User: What is the target, and where does the binder sit?

Expert: It is a chalcone isomerase domain-containing protein from Vibrio, possibly a single domain of it.

Target sequence: MKVIQKTILAACASSVFISQVALSSNAGTEQHWGQWPSVGQAQLSVFIFDVYQSNLKTPTGDYLQQDDVTPHPLALSIDYQRDISQRQLIDATEEQWQKLGYGDAERKHWIRQLDQIFPDIEEGQNLTYVTDGQYGQFYYTTASQTAPSMIGTVNDEALNDAFLSIWLSPKTQYPELRSQLIGNE

The site combines a strand and loop spanning Leu44 to Tyr52 with nearby helices and loops. Structures and binding outcomes here are model predictions, so experiments might show something different.

User: We start from this 90-residue minibinder: QRPRFSPPDLFAIVAEEMEEILEEENVFFHGDDSEDRFRRVFREFADRLRERLDPEDARAAIALFLAKAAERNEDNPEFADALRELARRQ

Co-folded model of the target and the binder:
Amino acid sequence: MKVIQKTILAACASSVFISQVALSSNAGTEQHWGQWPSVGQAQLSVFIFDVYQSNLKTPTGDYLQQDDVTPHPLALSIDYQRDISQRQLIDATEEQWQKLGYGDAERKHWIRQLDQIFPDIEEGQNLTYVTDGQYGQFYYTTASQTAPSMIGTVNDEALNDAFLSIWLSPKTQYPELRSQLIGNE
Amino acid sequence: QRPRFSPPDLFAIVAEEMEEILEEENVFFHGDDSEDRFRRVFREFADRLRERLDPEDARAAIALFLAKAAERNEDNPEFADALRELARRQ
């Protein structure tokens, strides 16, 4: 199985042929993306009230969009400054997809996947999405100074692109946030 | 009969009421996307302050809140200018 990404990572993985299914399920999902340089950071606020701070990271510190909002590996890390329930996360995601023009059948299909992944989040916690450019993983950190837990995977390239399009599409509802995240200012 | 509020106390009351409204309208995670939602938020805001404060105190506190909000939103100059215009009309 050959992924097109240039993962210079020595993934050793493995080995491969012995890699039993159970062993491969979470292997290699460690915090390598935590050492990636930041492309940009942005603060989302409503009036005087802080909502979250986001950070876009890539292996090089650059974001080089072409046709695809995920042309290379990246991590979108969100530090929440207010509580948000799972239902609110789901509803916010679906609303942004509707405004981006995704159809009802697609949105319902993707929401069923996210329903099984998203947690309730408390102020001070982090949700990070990491993608190789096609597929990705969600990590959830419940307190500062603790290691992230992998809480779900996205094996649907259309969902990967649609989720990141909320922040990275040129048609985003948050053009100032996008500009800061991709390093433009 | 009610005690008078200092300017910092008035600002805290106004900020508290706005924060509650934004939470109830689920604005924090849906953005500030529509004029209709924004108008509904401000209508409710004015109604709550009218019930809680003198009109003169309410106007001063609202103007201060809007001016502070404009300062925090200079990265969106059209929005910041709209907030400053609303503050001037109080």
């Amino acid at each position: 199985m050959k992924v097109i990404q240039k993962t210079i990572l020595a993934a050793c993985a493995s080995s491969v042929f012995i890699s039993q299914v159970a062993l491969s399920s979470n292997a290699g999902t460690e915090q390598h993306w935590g050492q990636w340089p930041s492309v940009g950071q942005a603060q989302l606020s409503v009036f005087i009230f802080d909502v979250y701070q986001s950070n876009l990271k890539t292996p090089t510190g650059d974001y080089l969009q072409q046709d695809d909002v995920t042309p290379h590996p990246l991590a979108l890390s969100i530090d929440y400054q207010r509580d948000i329930s799972q239902r609110q996360l789901i509803d916010a995601t679906e609303e942004q997809w509707q405004k981006l023009g995704y159809g009802d059948a697609e949105r319902k299909h993707w929401i069923r996947q996210l329903d099984q992944i998203f947690p309730d989040i408390e102020e001070g916690q982090n949700l990070t999405y990491v993608t190789d450019g096609q597929y990705g993983q969600f990590y959830y950190t419940t307190a500062s100074q603790t290691a992230p837990s992998m809480i779900g995977t996205v094996n649907d390239e259309a969902l990967n692109d649609a989720f990141l399009s909320i922040w990275l599409s040129p048609k985003t509802q948050y053009p100032e946030l996008r500009s800061q995240l991709i390093g433009n200012e | 009969q009610r005690p008078r509020f200092s300017p910092p106390d008035l600002f805290a009351i106004v900020a508290e009421e706005m924060e509650e409204i934004l939470e109830e309208e689920n604005v924090f995670f849906h953005g500030d996307d529509s004029e209709d939602r924004f108008r509904r938020v401000f209508r409710e805001f004015a109604d709550r302050l009218r019930e809680r404060l003198d009109p003169e105190d309410a106007r001063a506190a609202i103007a201060l809140f809007l001016a502070k909000a404009a300062e925090r939103n200079e990265d969106n100059p059209e929005f910041a200018d709209a907030l400053r215009e609303l503050a001037r009309r109080q």

Does N26H+D33F strengthen its binding?

Expert: No, predicted binding stays about the same. In the binder's loop, His26 loses the hydrogen bond to target Gln88, and Phe33 trades a salt bridge with target Lys99 for packing on Phe47. These may offset each other. The starting design stays.

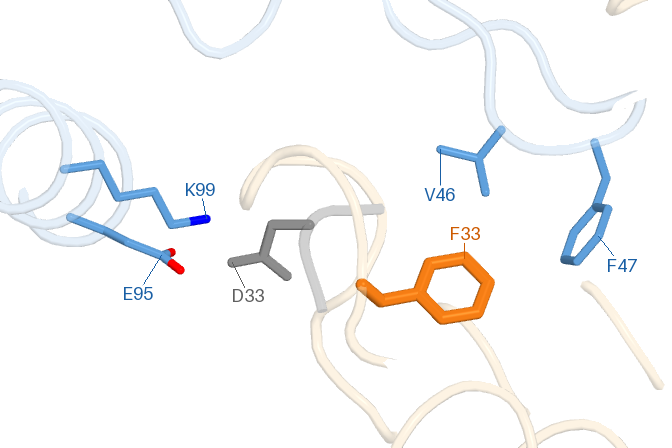
D33F near target Phe47 and Lys99, with the old side chain gray, the new one orange and target residues blue. Throughout, dashed lines are the polar contacts of just the one model drawn; the text follows the consensus of the predictions, so the two can differ.

User: Would dropping A15Y+E23Q+F38Y from the panel mean missing a better binder?

Expert: No, predicted binding declines sharply. Tyr15, in the first helix, adds packing on target Ile48, and Tyr38 still meets Phe47, but neutral Gln23 loses the salt bridge to target Arg82. The pose shifts and binder Leu22 and Phe42 leave Phe47, which may add to the cost.

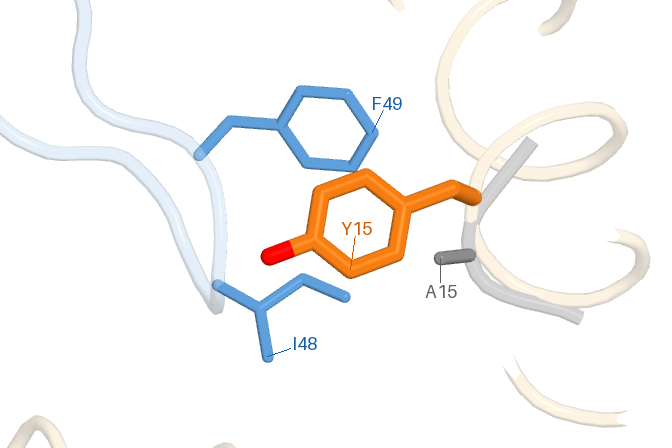
A15Y beside target Ile48 and Phe49, with the old binder laid onto the new pose.

User: Characterise the binding outcome of R72K+N73H.

Expert: Predicted binding improves. In the third helix, Lys72 loses a hydrogen bond to target Ile48's backbone but keeps the Asp50 salt bridge. His73 keeps the hydrogen bond to target Phe47's backbone and adds packing against that residue. Both now touch target Ser45 in a shifted pose, suggesting a closer fit. This becomes the best design so far.

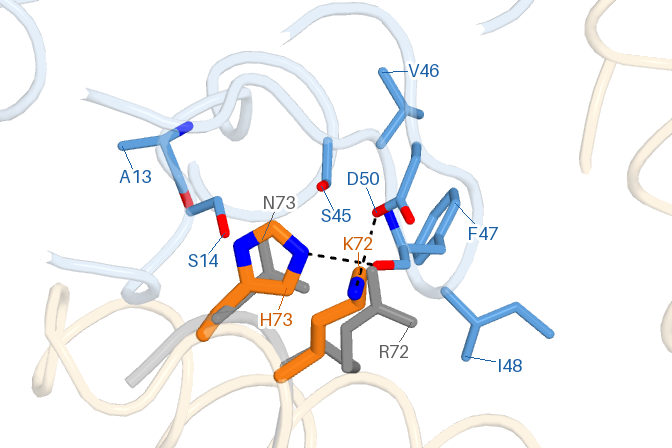
R72K+N73H near target Ser45, Phe47, Ile48 and Asp50, with the old binder laid onto the new pose.

User: Would F29V+H30F+R37E count as affinity-maturing?

Expert: No, predicted affinity stays flat. The pose shifts, with Val29 leaving target Val51 and Tyr80 for Gln88, Leu89 and Ala92. Phe30 gives up a hydrogen bond to target Glu95 and settles against Ile166, Trp167 and Tyr174. Position 37 has no steady contact either way. The variant is set aside.

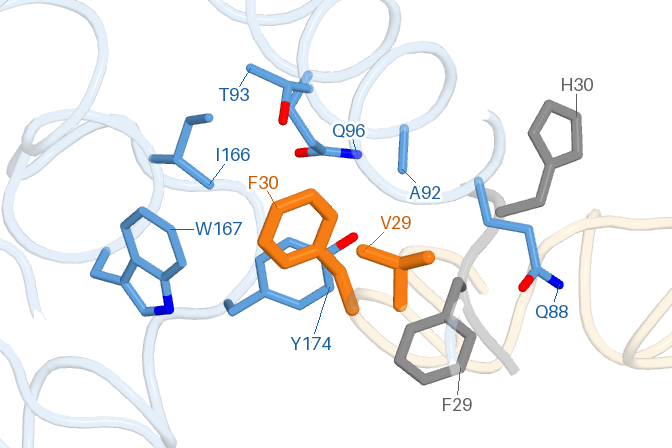
F29V+H30F near target Gln88, Ala92, Ile166, Trp167 and Tyr174.

User: Does F29V+F79L strengthen binding?

Expert: Yes, it is predicted to. Val29 again moves onto target Gln88, Leu89 and Ala92, and binder Glu23 and Asn26 form new hydrogen bonds with Gln88. Leu79, in the fourth helix, keeps only target Thr7 as a partner. The smaller valine may help seat the loop, though neither substitution is isolated. Both carry forward.

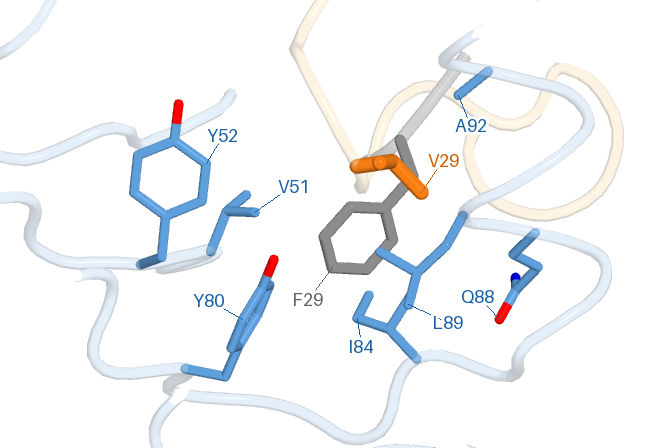
F29V among target Val51, Tyr80, Ile84, Gln88, Leu89 and Ala92.

User: If I skip G31V+E78Q, do I miss an improvement?

Expert: No, modelled binding drops steeply. Val31 packs on target Tyr174, but its backbone hydrogen bond switches from there to Lys99, and the new bonds to Gln88 vanish. Glycine may permit a loop shape that branched valine resists. Position 78 hardly touches the target either way.

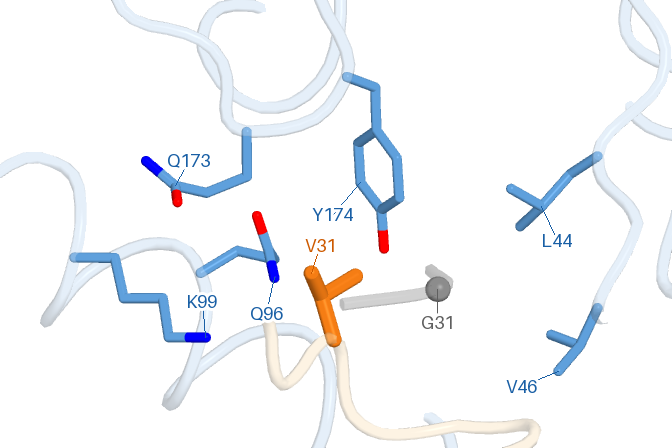
G31V near target Lys99 and Tyr174.

User: How would you characterise L22K+D33E?

Expert: Predicted binding is severely impaired, and no reliable pose emerges. Binder Leu22 lies against target Val46, Phe47 and Phe49, and Asp33 against Gln173. Putting charged lysine on that hydrophobic patch is the likelier problem, although the new contacts are unknown.

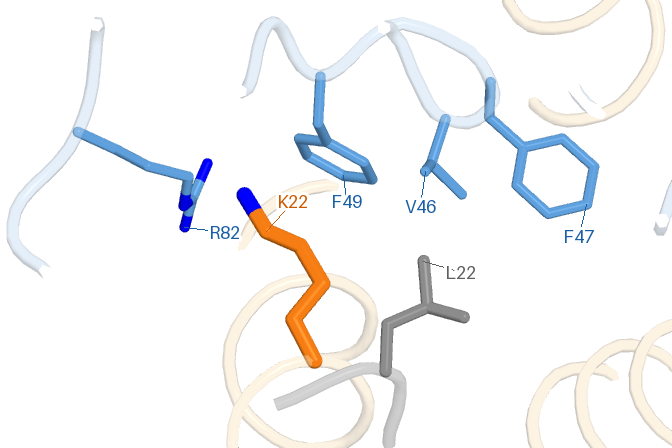
L22K near target Val46, Phe47 and Phe49, with the variant laid onto the earlier pose.

User: Would H73F+D75Y+L86M mature affinity?

Expert: No, it greatly erodes predicted affinity. Phe73 packs on target Phe47 but cannot make histidine's hydrogen bond to its backbone. Tyr75 loses the backbone hydrogen bond to target Ser15, and Met86 loses leucine's packing on Ile4 and Ile8. Any of these could contribute.

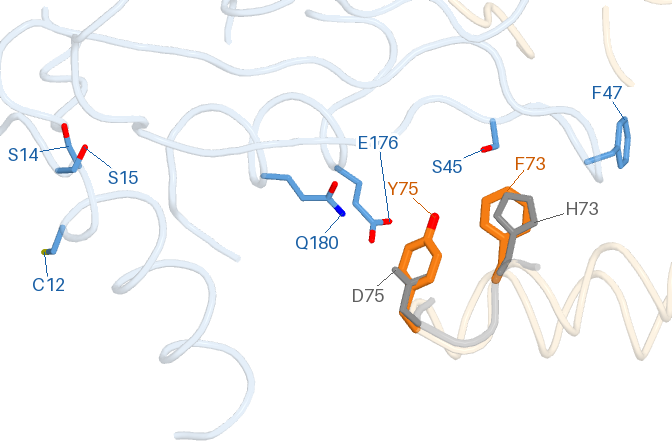
H73F+D75Y near target Ser15, Ser45 and Phe47.

User: Does H30F+D32S+D75N tighten binding?

Expert: No, computed binding is about the same. Phe30 keeps histidine's packing partners but loses hydrogen bonds to target Thr93 and Tyr174. Ser32 sheds both a salt bridge with target Lys99 and repulsion from Glu95, while Asn75 only grazes Ser15. Gains and losses may cancel, and nothing is kept.

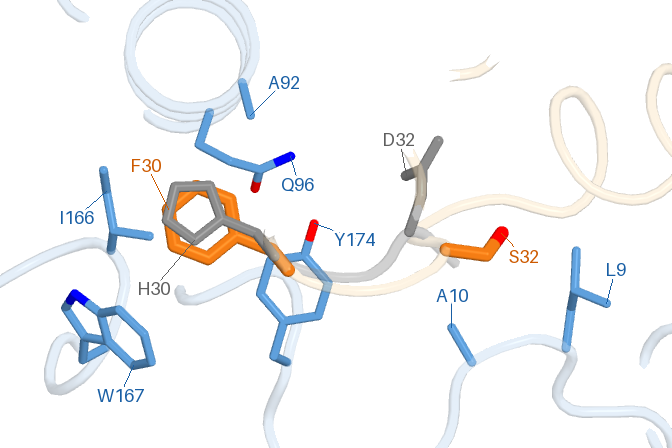
H30F+D32S near target Leu9, Ala92, Trp167 and Tyr174.

User: Would leaving out D33N+E35G cost me a better binder?

Expert: No, predicted binding falls a long way. Asn33 loses packing on target Gln173, and other loop contacts with Gln88 and Ile166 disappear. Position 35 has little contact to lose, but glycine may loosen the binder's second helix and the adjoining loop.

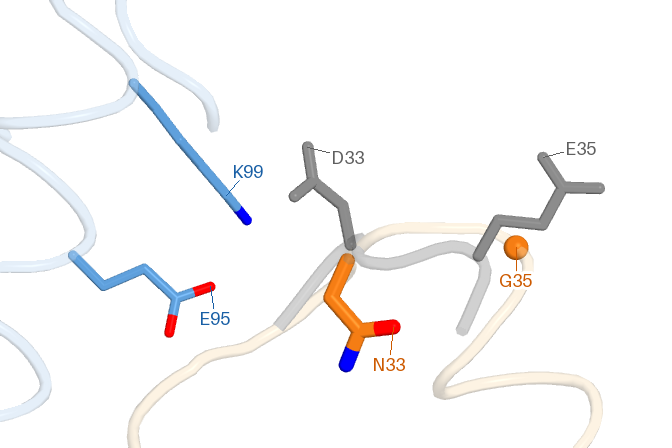
D33N+E35G near target Glu95 and Lys99, with the old binder laid onto the new pose.

User: Characterise E19K+E35Q.

Expert: Modelled binding is much weaker. Lys19 still packs on target Phe49, but replaces a salt bridge to Arg82 with a neighbouring positive charge. That repulsion is the likely cause, since position 35 makes little contact in either form.

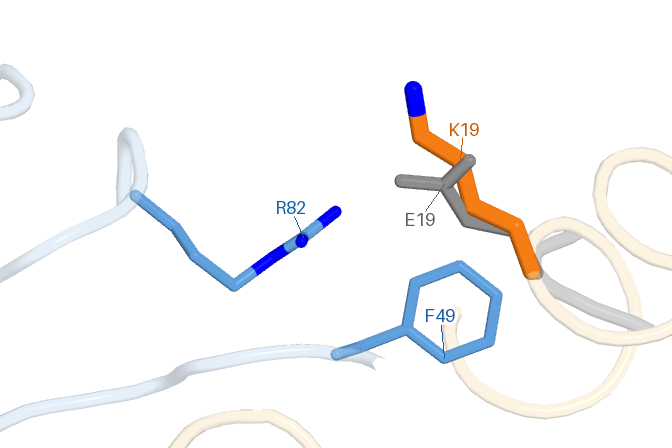
E19K beside target Phe49 and Arg82.

User: Is F11M+A82I an affinity-maturing change?

Expert: No, predicted affinity erodes badly. Met11 only brushes target Ile48, where phenylalanine packs. Binder Ile82, though larger than alanine, loses contact with target Ile4 and Thr7, perhaps because it fits poorly between the helices.

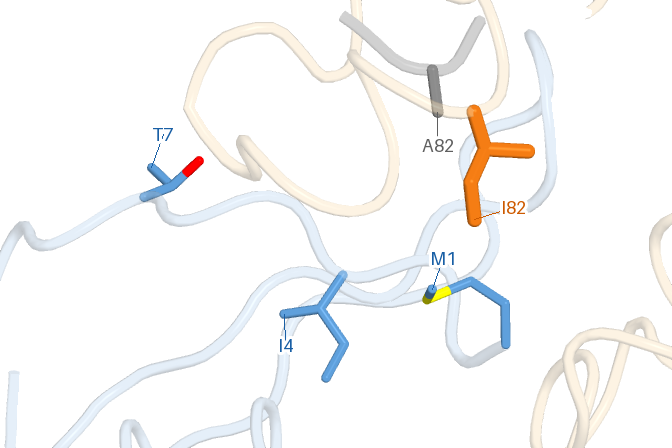
A82I near target Met1, Ile4 and Thr7.

User: Does M18W+V27A strengthen binding?

Expert: No, predicted binding is far weaker, with no trustworthy pose. Binder Met18 rests on target Phe47 and Phe49, and Val27 on Val46. Tryptophan may crowd the patch while alanine leaves a gap, but neither idea can be checked against new contacts.

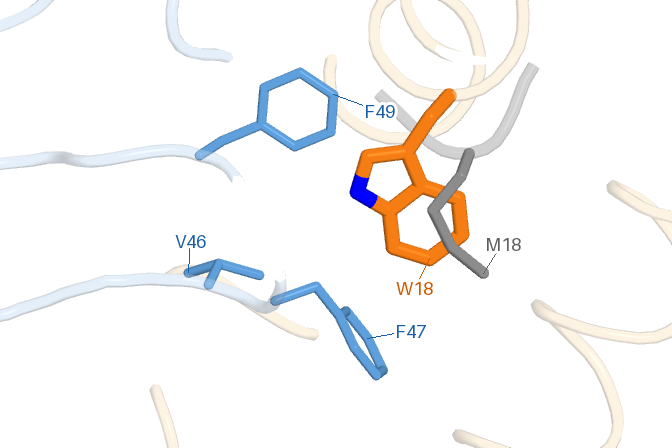
M18W near target Val46, Phe47 and Phe49.

User: Would I miss a better binder by dropping R4P+H30F+F45V?

Expert: Yes, keep it; it is predicted to bind better. Phe30 gives up histidine's hydrogen bonds but fills the largely hydrophobic patch at target Ala92, Ile166, Trp167 and Tyr174. Binder Phe28 regains target Val46, and Asp33 hydrogen-bonds to Gln96. Earlier H30F variants come out level, so binder positions 4 and 45 may help indirectly, despite making no steady contact. This is now the best design so far.

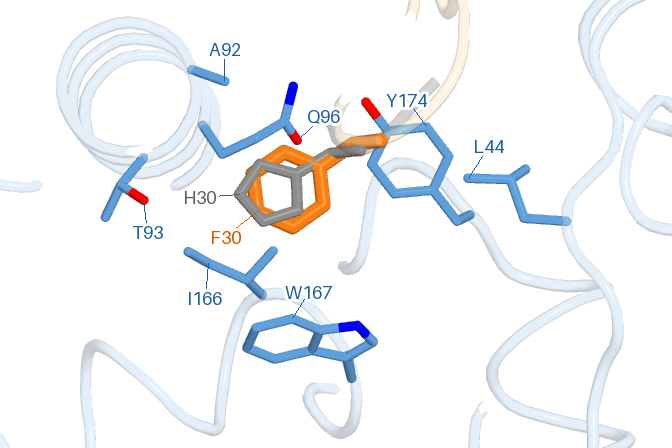
H30F among target Ala92, Gln96, Ile166, Trp167 and Tyr174.

User: What is the binding outcome of N26H+V29F?

Expert: Predicted binding is heavily impaired. His26 still hydrogen-bonds to target Gln88, but no longer to its backbone. Phe29 returns to target Val51 and Tyr80, while binder Phe30 loses Gln96 and Ile166. N26H appears earlier in a neutral variant, so I suspect the bulkier Phe29 displaces the loop.

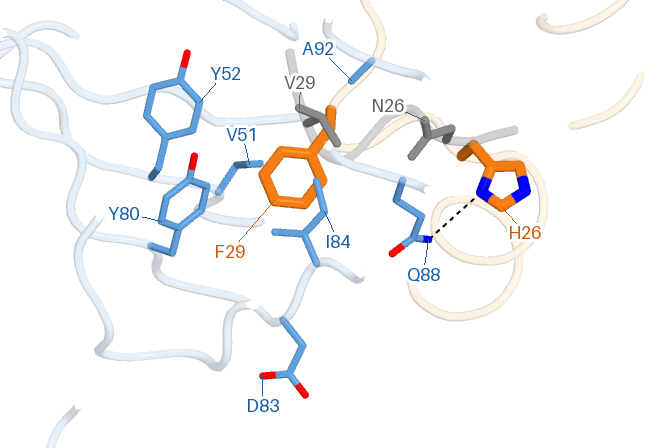
V29F+N26H near target Val51, Tyr80, Ile84 and Gln88.

User: Would A15R+A69S be considered affinity-maturing?

Expert: No, computed affinity stays flat. Arg15 packs on target Ile48 and Phe49, which alanine only grazes, and the still small Ser69 stays against Phe47. The extra contact brings no evident gain, so neither is kept.

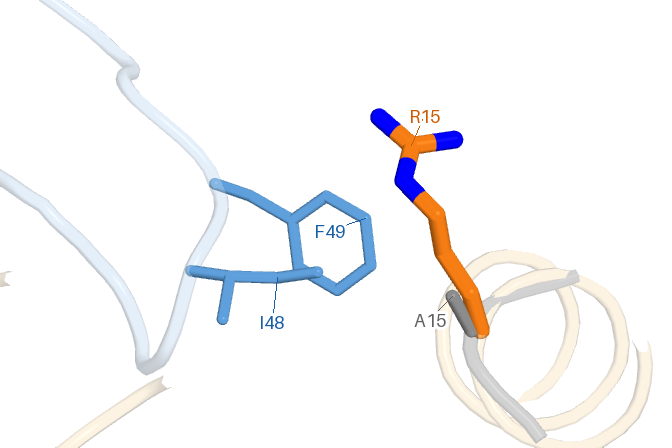
A15R beside target Ile48 and Phe49.

User: Which design is best overall?

Expert: The one carrying R4P+F29V+H30F+F45V+R72K+N73H+F79L, which is predicted to bind far better than the start, with a confidently modelled interface.

Final sequence: QRPPFSPPDLFAIVAEEMEEILEEENVFVFGDDSEDRFRRVFREVADRLRERLDPEDARAAIALFLAKAAEKHEDNPELADALRELARRQ

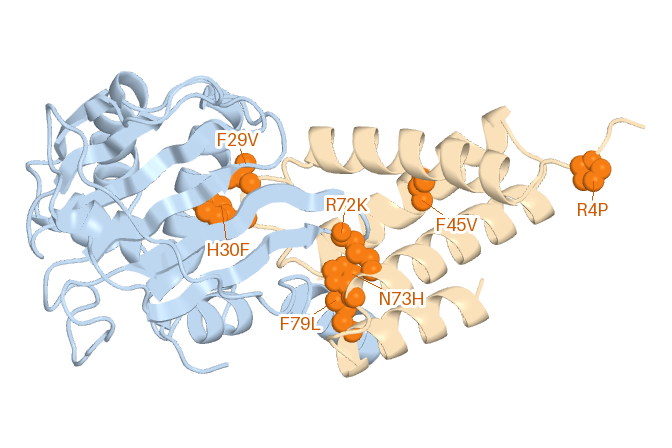
The final complex, with the target pale blue, the binder pale orange and side chains that differ from the start as orange spheres.

User: So what does this target want from a binder?

Expert: The predictions favor hydrophobic cover for target Val46 to Phe49, supplied by binder Phe11, Met18, Leu22, Val27, Phe28, Phe42 and Phe65. Around that, they favor acidic binder residues at 19 and 23 facing target Arg82, lysine at 72 facing Asp50, and histidine at 73 hydrogen-bonding to Phe47's backbone.

In the binder's loop, they favor Asn26 against target Gln88, a small hydrophobic residue at 29, a ring at 30 beside target Trp167, and glycine at 31. Binder Leu79, Ala82 and Leu86 offer modest nonpolar side chains to the target's N-terminal helix.

They disfavor charge or excess bulk in the central patch, a positive charge facing target Arg82, and added bulk at binder positions 29 and 31. Since every variant combines substitutions, these individual preferences remain inferences.